The target is a YciI family protein from Corynebacterium, possibly one domain of it.

Target sequence: MTHYLLAIYHDPGVQASQSAYSSEEDMQAAFARVNAFNDELKAEGNWVYACGLTAPEDAQQVTPTGELVAGPAVAGSKQLGGFWVIDAADMEAAVVVAKRGAKACGQPVEVRPMQ

Starting antibody Fv, numbered sequentially along VH and along VL: VH: EVQLQQSGAELVKPGASVKLSCKASGYYFTYFEMHWVKQRPGRGLEWIGRILTGSGLVKYNLKFKSKATLTVDKPSSTAYMQLSSLTSEDSAVYYCARYFSMWFYMFDYWGQGTTLTVSS VL: QAVVTQESALTTSPGETVTLTCRSSTGAVTVGNYANWVQEKPRHLFTGLIGGTSNRAPGVPARFSGSLIGNKAALTITGAQTEDEAIYFCALRYGPDWVFGGGTKLTVL

Backbone model:
């Protein structure tokens, strides 16, 4: 089994038109689907970890000399919003899981093998 | 239906502490931040701080760091703000507000406010 | 110490388009300030309208839109209605902190 990162990225200040959500009910239904997907992963043995992140403005960068720089490492582009870490036999299996995740959250999911 | 139901008005004496509550319903509590805001007449709105409802991690406006303590009780979907060492400057209406840090980046639903009066 | 500045009052008429602005003392408002617009109606009734500069809250009428105009955040009400008479606050994010403007009283006559 290999670990795979399933990542969701957001544009800063992007219009809601990139979201599938048109109402509070649609948004809560999407969260219900994500919760169900997480429960499926746990029952199937694919779950390692998952977490949503706060806004990129909460980030601090630490330089090699220990200096702090406020904000995300890459300004003005897509920012990591949340992720899963899963166990899967290979990339094809990880992609099958990621398709379920993308459908649940209504967002594109990037799949990357972990070393 | 999303609702943030705040605790009732408080009349307290200087030097006391008070604990205000904000009960959330109609949504997945741990997916949203809870923020607290102070309103005094003619002084607009002041951001006090926020709590990550899943982890309990708090960020305070520096002005309020020694005044306010934010907590949550996940089973009851309730956020709390304790205000300590009260003075007349703490007399205000206090709001909780739901914040979504994904897609909307918005203070979307607000509580009805709790009026705090600090009087000797 | 950031200061967020709004018009203190604006007057419009039903059916007209009105634009409220939100200026930052630190420079141009960007998408990284996550501009928010919040409506206060009598008896402390607060409602979020816009976040992240331009994202409309679910259920908020389409006549409300958010944008960046001339280094400021802007709330535009296209075809104002009498029920839009309210105080409108903007909020800008600076790092982890939020700063609210003084509010704009909108009168619809």

All structures and effects described here are a model's predictions, unverified by measurement.

Computationally, the binder carrying VH Y105R binds less well than the starting design. The CDR-H3 tyrosine only grazes target H10, D11 and G13, and with arginine the model finds no reliable pose. Such light contacts do not explain the loss, and the starting sequence remains the working design.

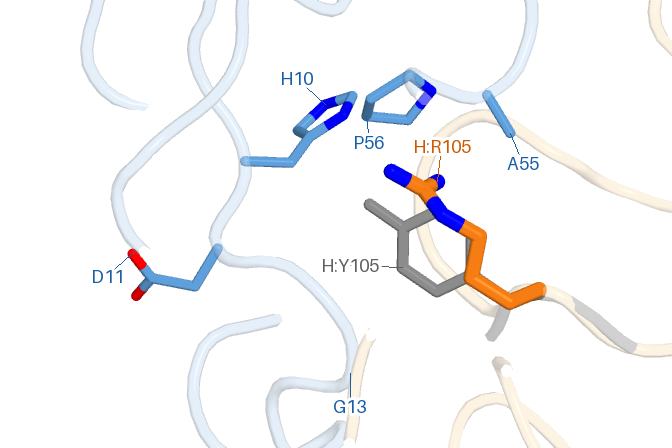
VH Y105R laid onto the earlier pose near target H10, D11 and G13, with the old side chain gray, the new one orange and target residues blue. Dashes in these pictures mark polar contacts in a single prediction; some don't hold up in repeat predictions, and the text doesn't count them.

The VH Y105L variant is predicted to show weaker binding than the working design. Leucine keeps a hydrophobic side chain near target H10, D11 and G13, yet the pose is again uncertain. Hydrophobicity alone seems not to replace tyrosine here, so Y105 stays.

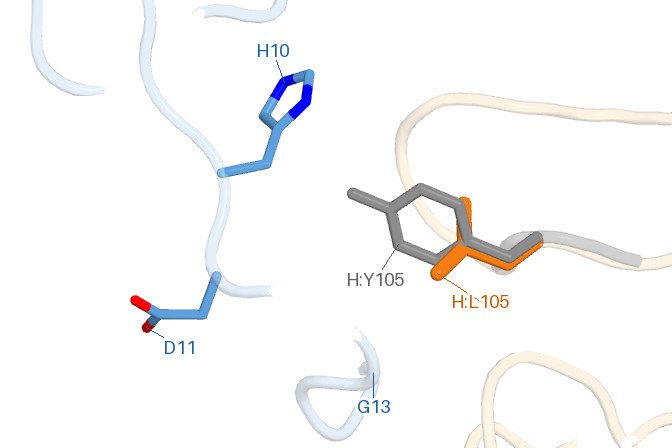
VH Y105L laid onto the earlier pose near target H10, D11 and G13.

VL N55M together with VL R93S is predicted to weaken binding. N55, in CDR-L2, merely brushes target V14, Q15 and A16, whereas R93, in CDR-L3, lies against target E57 and forms a salt bridge with D58. Losing that charge pair is a plausible cause, but the variant has no dependable pose and the substitutions cannot be separated. Both are dropped.

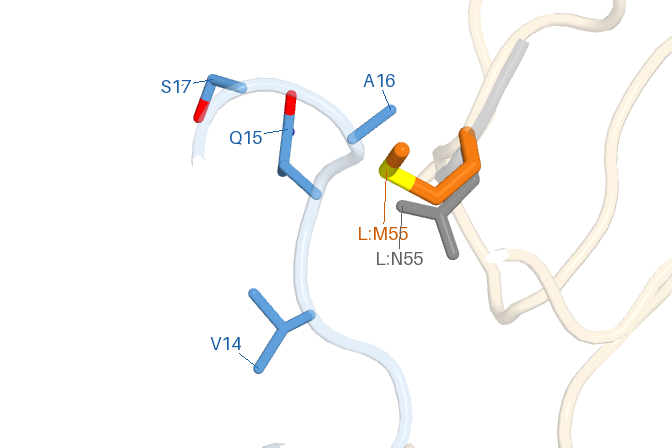
VL N55M laid onto the earlier pose near target V14, Q15, A16 and S17.

Once VH W103S is in the sequence, predicted affinity is higher. The CDR-H3 tryptophan rests on target Y21 and Q107. Serine keeps the Y21 contact and adds a hydrogen bond to target S19, suggesting that this loop suits a small polar partner better than a bulky ring. The working design takes on S103.

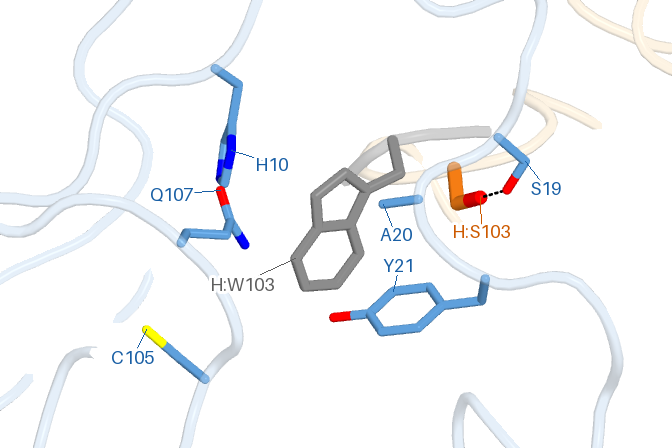
VH W103S with target S19, A20, Y21 and Q107.

The design with VH M102W and VH F104G has higher computed affinity than the working design. In CDR-H3, methionine touches only target H10, while tryptophan also covers T54, A55, P56 and G81 and hydrogen-bonds to the L53 backbone. Its broad ring and NH group appear well matched to this surface. Glycine gives up the phenylalanine's contact with target S19 but may let the loop bend more freely. Neither can take sole credit, and both are carried forward.

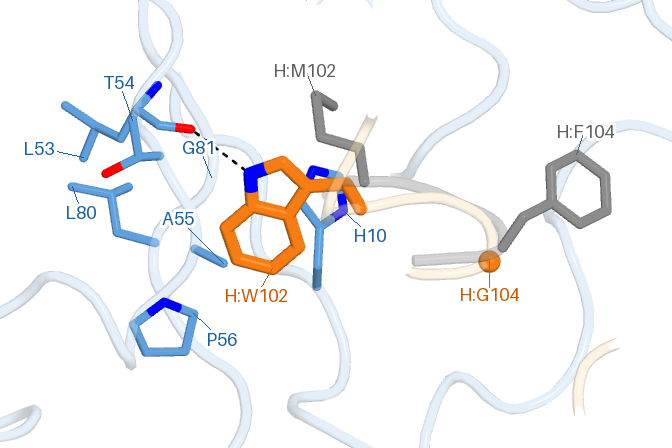
VH M102W and F104G with target H10, L53, T54, A55, P56 and G81.

Computationally, the binder carrying VL Y34R binds far less well than the working design. This CDR-L1 tyrosine lies against target G13 and E57 and hydrogen-bonds to E57. Arginine might seem a natural partner for glutamate, but no credible pose emerges, so the ring's shape may matter more than added charge. Y34 is kept.

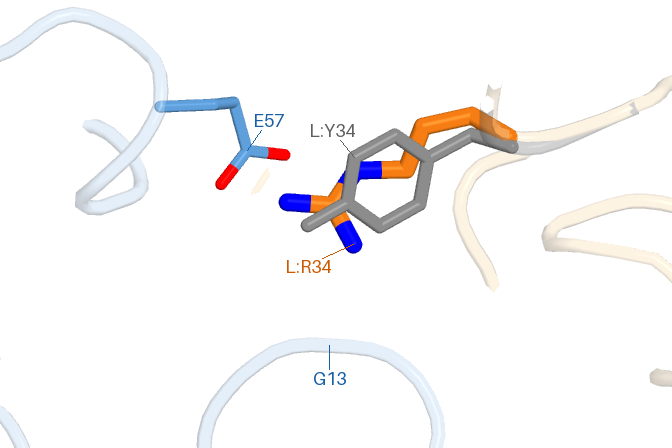
VL Y34R laid onto the earlier pose near target G13 and E57.

The VH Y28V variant is expected to bind much more weakly. The CDR-H1 tyrosine sits against F31 and A32 on a target helix, with a backbone hydrogen bond to target Q28. Valine leaves the pose unresolved, perhaps because it is too short to cover that hydrophobic patch. The working design is unchanged.

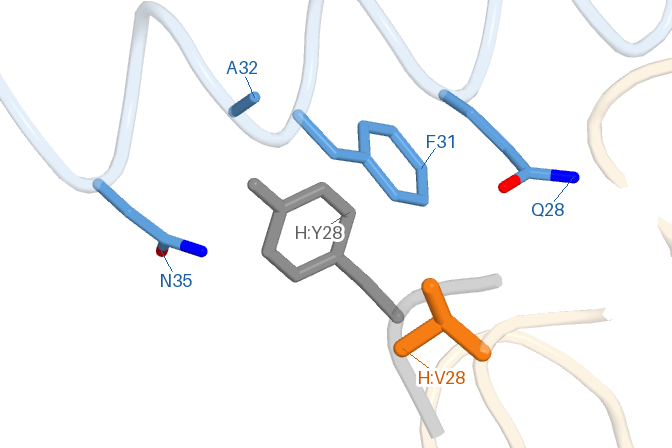
VH Y28V with target Q28, F31, A32 and N35.

VH Y105P with VL R93V is predicted to weaken binding sharply. In the working design, VH Y105 now touches target G13 and hydrogen-bonds to its backbone, while VL R93 pairs with target D58. Neither new side chain can make these polar interactions, and proline also constrains the loop. The model cannot place the variant reliably, either change could be responsible, and neither is kept.

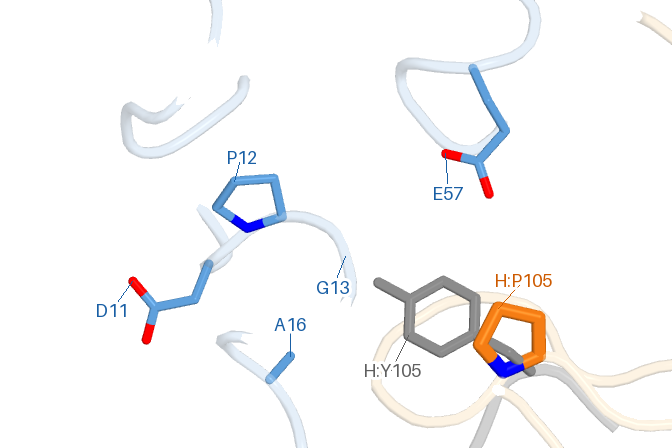
VH Y105P laid onto the earlier pose near target D11, P12, G13 and E57.

Once VH M106P and VL Y34R are in the sequence, expected affinity is far lower. VH M106, in CDR-H3, has no lasting target contact, while VL Y34 again gives up its place against target G13 and E57, and no clear pose results. Y34R was already very damaging alone, so we learn little about the proline. Both are discarded.

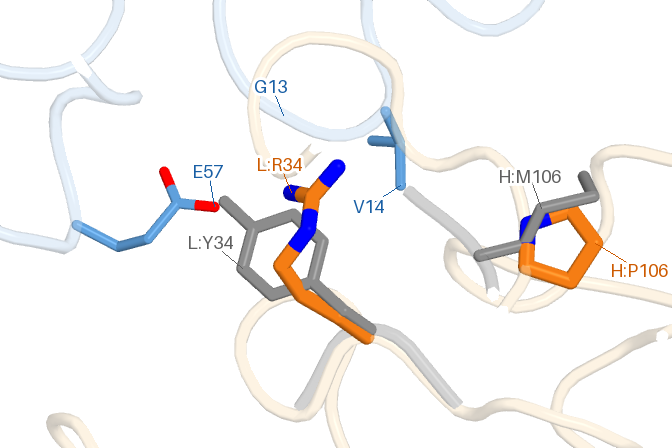
VL Y34R and VH M106P laid onto the earlier pose near target G13, V14 and E57.

The design with VH T30D and VH Y105R has higher computed affinity than the working design. VH position 30, in CDR-H1, makes no stable contact before or after. VH R105 preserves the hydrogen bond to the target G13 backbone and reaches E57 to form a salt bridge. Nearby, VH F100 gains contact with target Y21, and VH W102 forms a backbone hydrogen bond with target A20. VL V31 leaves target V14, and VL Y34 loses its G13 contact and E57 hydrogen bond.

Recall that Y105R alone was unfavorable in the starting design. The remodelled CDR-H3 may now position the arginine better, though a contribution from D30 cannot be excluded. Both join the working design.

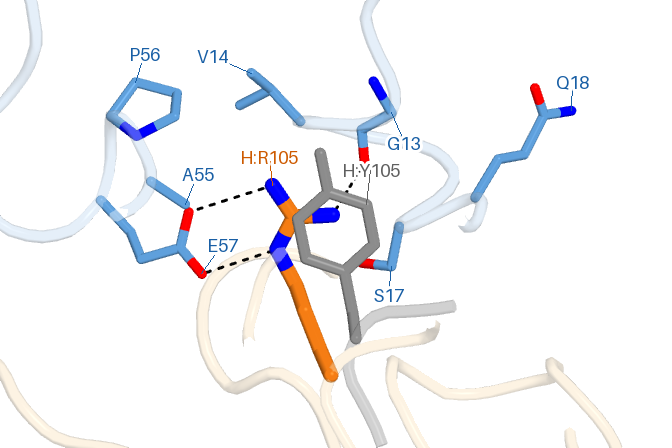
VH Y105R with target G13, A55, P56 and E57.

Computationally, the binder carrying VH F100Y compares favorably with the working design. This CDR-H3 phenylalanine touches target Y21, M27 and F31, whereas tyrosine touches only M27, so direct packing does not explain the gain. The surrounding hydrogen bonds rearrange: VH S103 switches from target S19 to the A20 backbone, VH W102 releases A20, VH R105 bonds to the target P12 backbone, and VH D108 bonds to target Y21. The benefit may lie in this resettling of the loop, and Y100 is adopted.

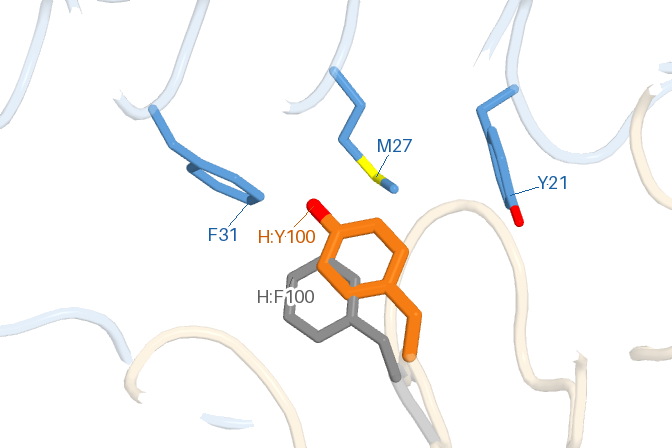
VH F100Y with target Y21, M27 and F31.

The VH Y100L variant is expected to bind on par with the working design. Leucine meets target M27 just as tyrosine does, while VL V31 regains target V14 and VH R105 loses its packing against target E57. Neither a ring nor a hydroxyl therefore seems necessary here. With no clear gain, Y100 stays.

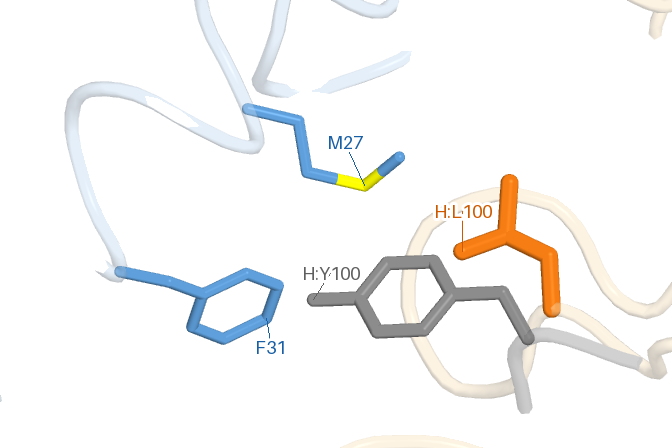
VH Y100L with target M27 and F31.

VH F32Y is predicted to weaken binding greatly. The new CDR-H1 tyrosine still contacts target M27 and F31 and even adds a hydrogen bond to Q28. However, the pose shifts: VH V2 leaves target E24, VH Y27 leaves target Q28, and VH W102 leaves target Q79. Accommodating one hydroxyl apparently costs more across the interface than its bond returns, so F32 is retained.

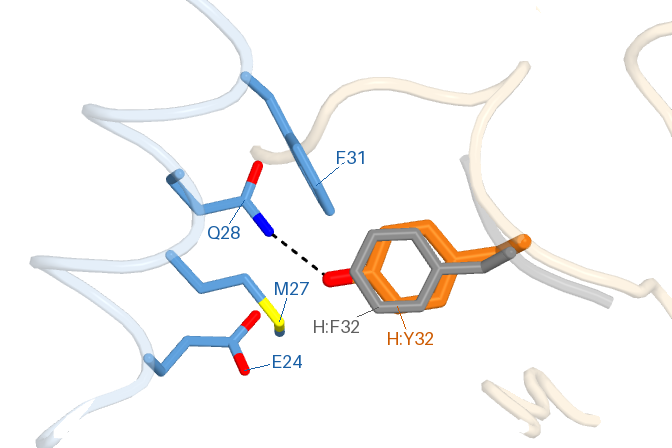
VH F32Y with target E24, M27, Q28 and F31.

Once VH Y28H and VH Y100F are in the sequence, predicted affinity is much lower, and the pose is uncertain. Histidine is smaller and more polar than the tyrosine covering target Q28, F31 and A32. Phenylalanine, beside target M27, undoes an earlier gain. The similar result with Y28V makes VH position 28 a suspect, though both changes may contribute. Neither is kept.

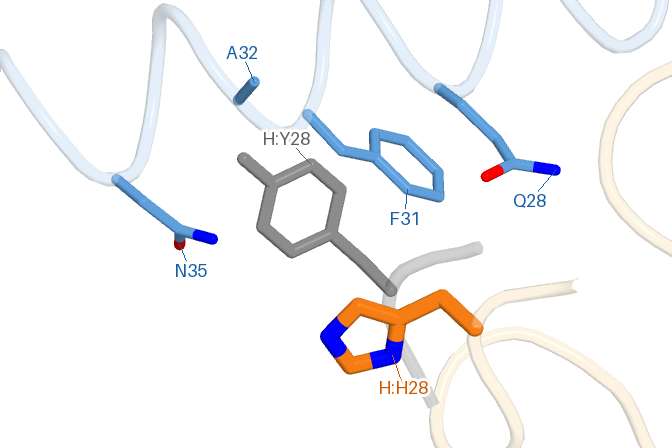
VH Y28H with target Q28, F31, A32 and N35.

The design with VH W102M and VH R105N has far lower computed affinity. Tryptophan spans target H10, L53 through P56, and Q79 through G81, while methionine reaches only G81. Asparagine touches target Q15 but loses arginine's E57 salt bridge and P12 backbone bond. The pose moves, pulling VH D108 from target Y21 and both VL N55 and VL R56 from target A20. Together, W102 and R105 appear to anchor CDR-H3, and both remain.

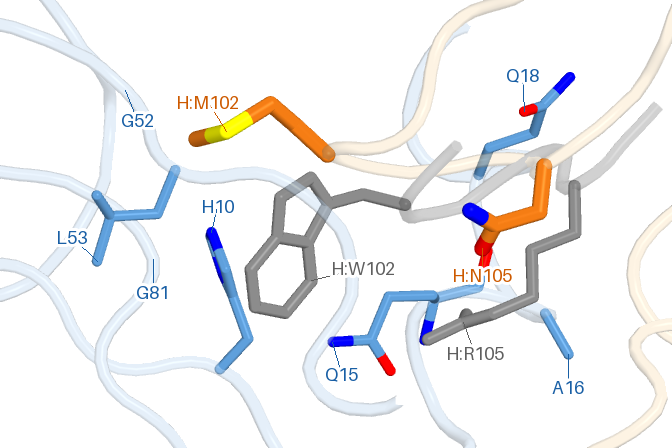
VH W102M and R105N with target H10, Q15, L53 and G81.

Computationally, the binder carrying VH R98F and VL P58I binds much less well than the working design. VH R98, at the base of CDR-H3, forms a salt bridge with target E24 that phenylalanine cannot make. VL P58, in CDR-L2, rests on target Y21 and S23, where isoleucine could alter the fit. Without a trustworthy pose or separate variants, the cause stays open, and both are dropped.

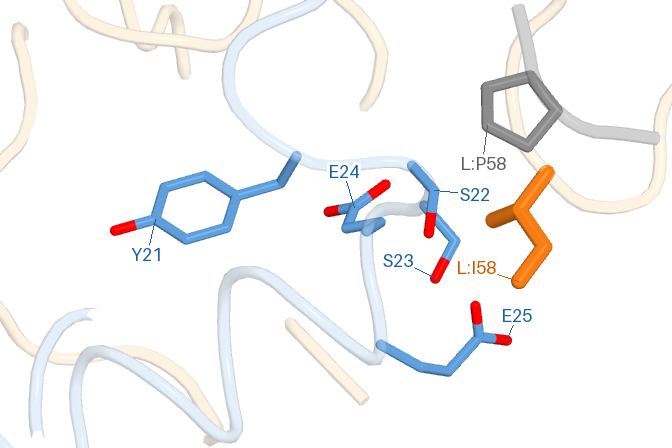
VL P58I laid onto the earlier pose near target Y21, S22, S23 and E24.

The best design overall carries VH T30D, F100Y, M102W, W103S, F104G and Y105R, with VL unchanged. It is predicted to bind far better than the starting design, although its modelled interface is only moderately certain.

Final sequence: VH: EVQLQQSGAELVKPGASVKLSCKASGYYFDYFEMHWVKQRPGRGLEWIGRILTGSGLVKYNLKFKSKATLTVDKPSSTAYMQLSSLTSEDSAVYYCARYYSWSGRMFDYWGQGTTLTVSS VL: QAVVTQESALTTSPGETVTLTCRSSTGAVTVGNYANWVQEKPRHLFTGLIGGTSNRAPGVPARFSGSLIGNKAALTITGAQTEDEAIYFCALRYGPDWVFGGGTKLTVL

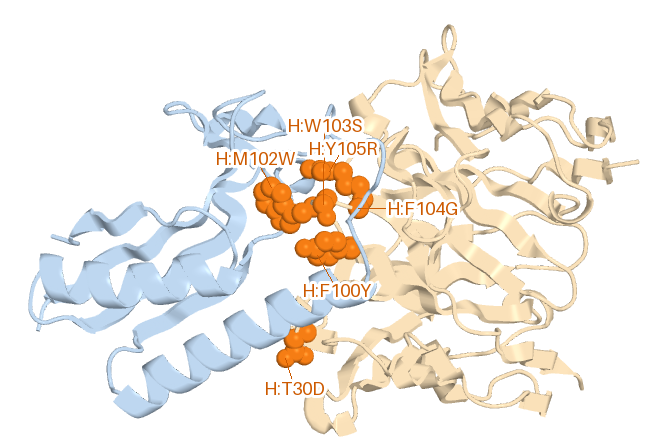
The final complex, with the target pale blue, the binder pale orange and side chains that differ from the start as orange spheres.

Against the target helix bearing M27, Q28, F31 and A32, the predictions favor tyrosine at VH 28, phenylalanine at VH 32, and tyrosine or leucine at VH 100. The surface around target H10, L53 through P56, and G81 appears to suit a broad tryptophan at VH 102, adopted together with glycine at VH 104. Beside the target loop at S19 through Y21, they favor a small polar serine at VH 103.

The favored design also meets the target's acidic residues with arginines: VH R98 for E24, VL R93 for D58 and, in the remodelled CDR-H3, VH R105 for E57. Support for each comes from paired substitutions, so their individual worth is less certain. Charge alone is not enough, since VL 34 is better left as tyrosine even beside target E57. The predictions argue against shrinking VH 28, adding a hydroxyl at VH 32, restoring bulk at VH 103, or stripping away these salt bridges.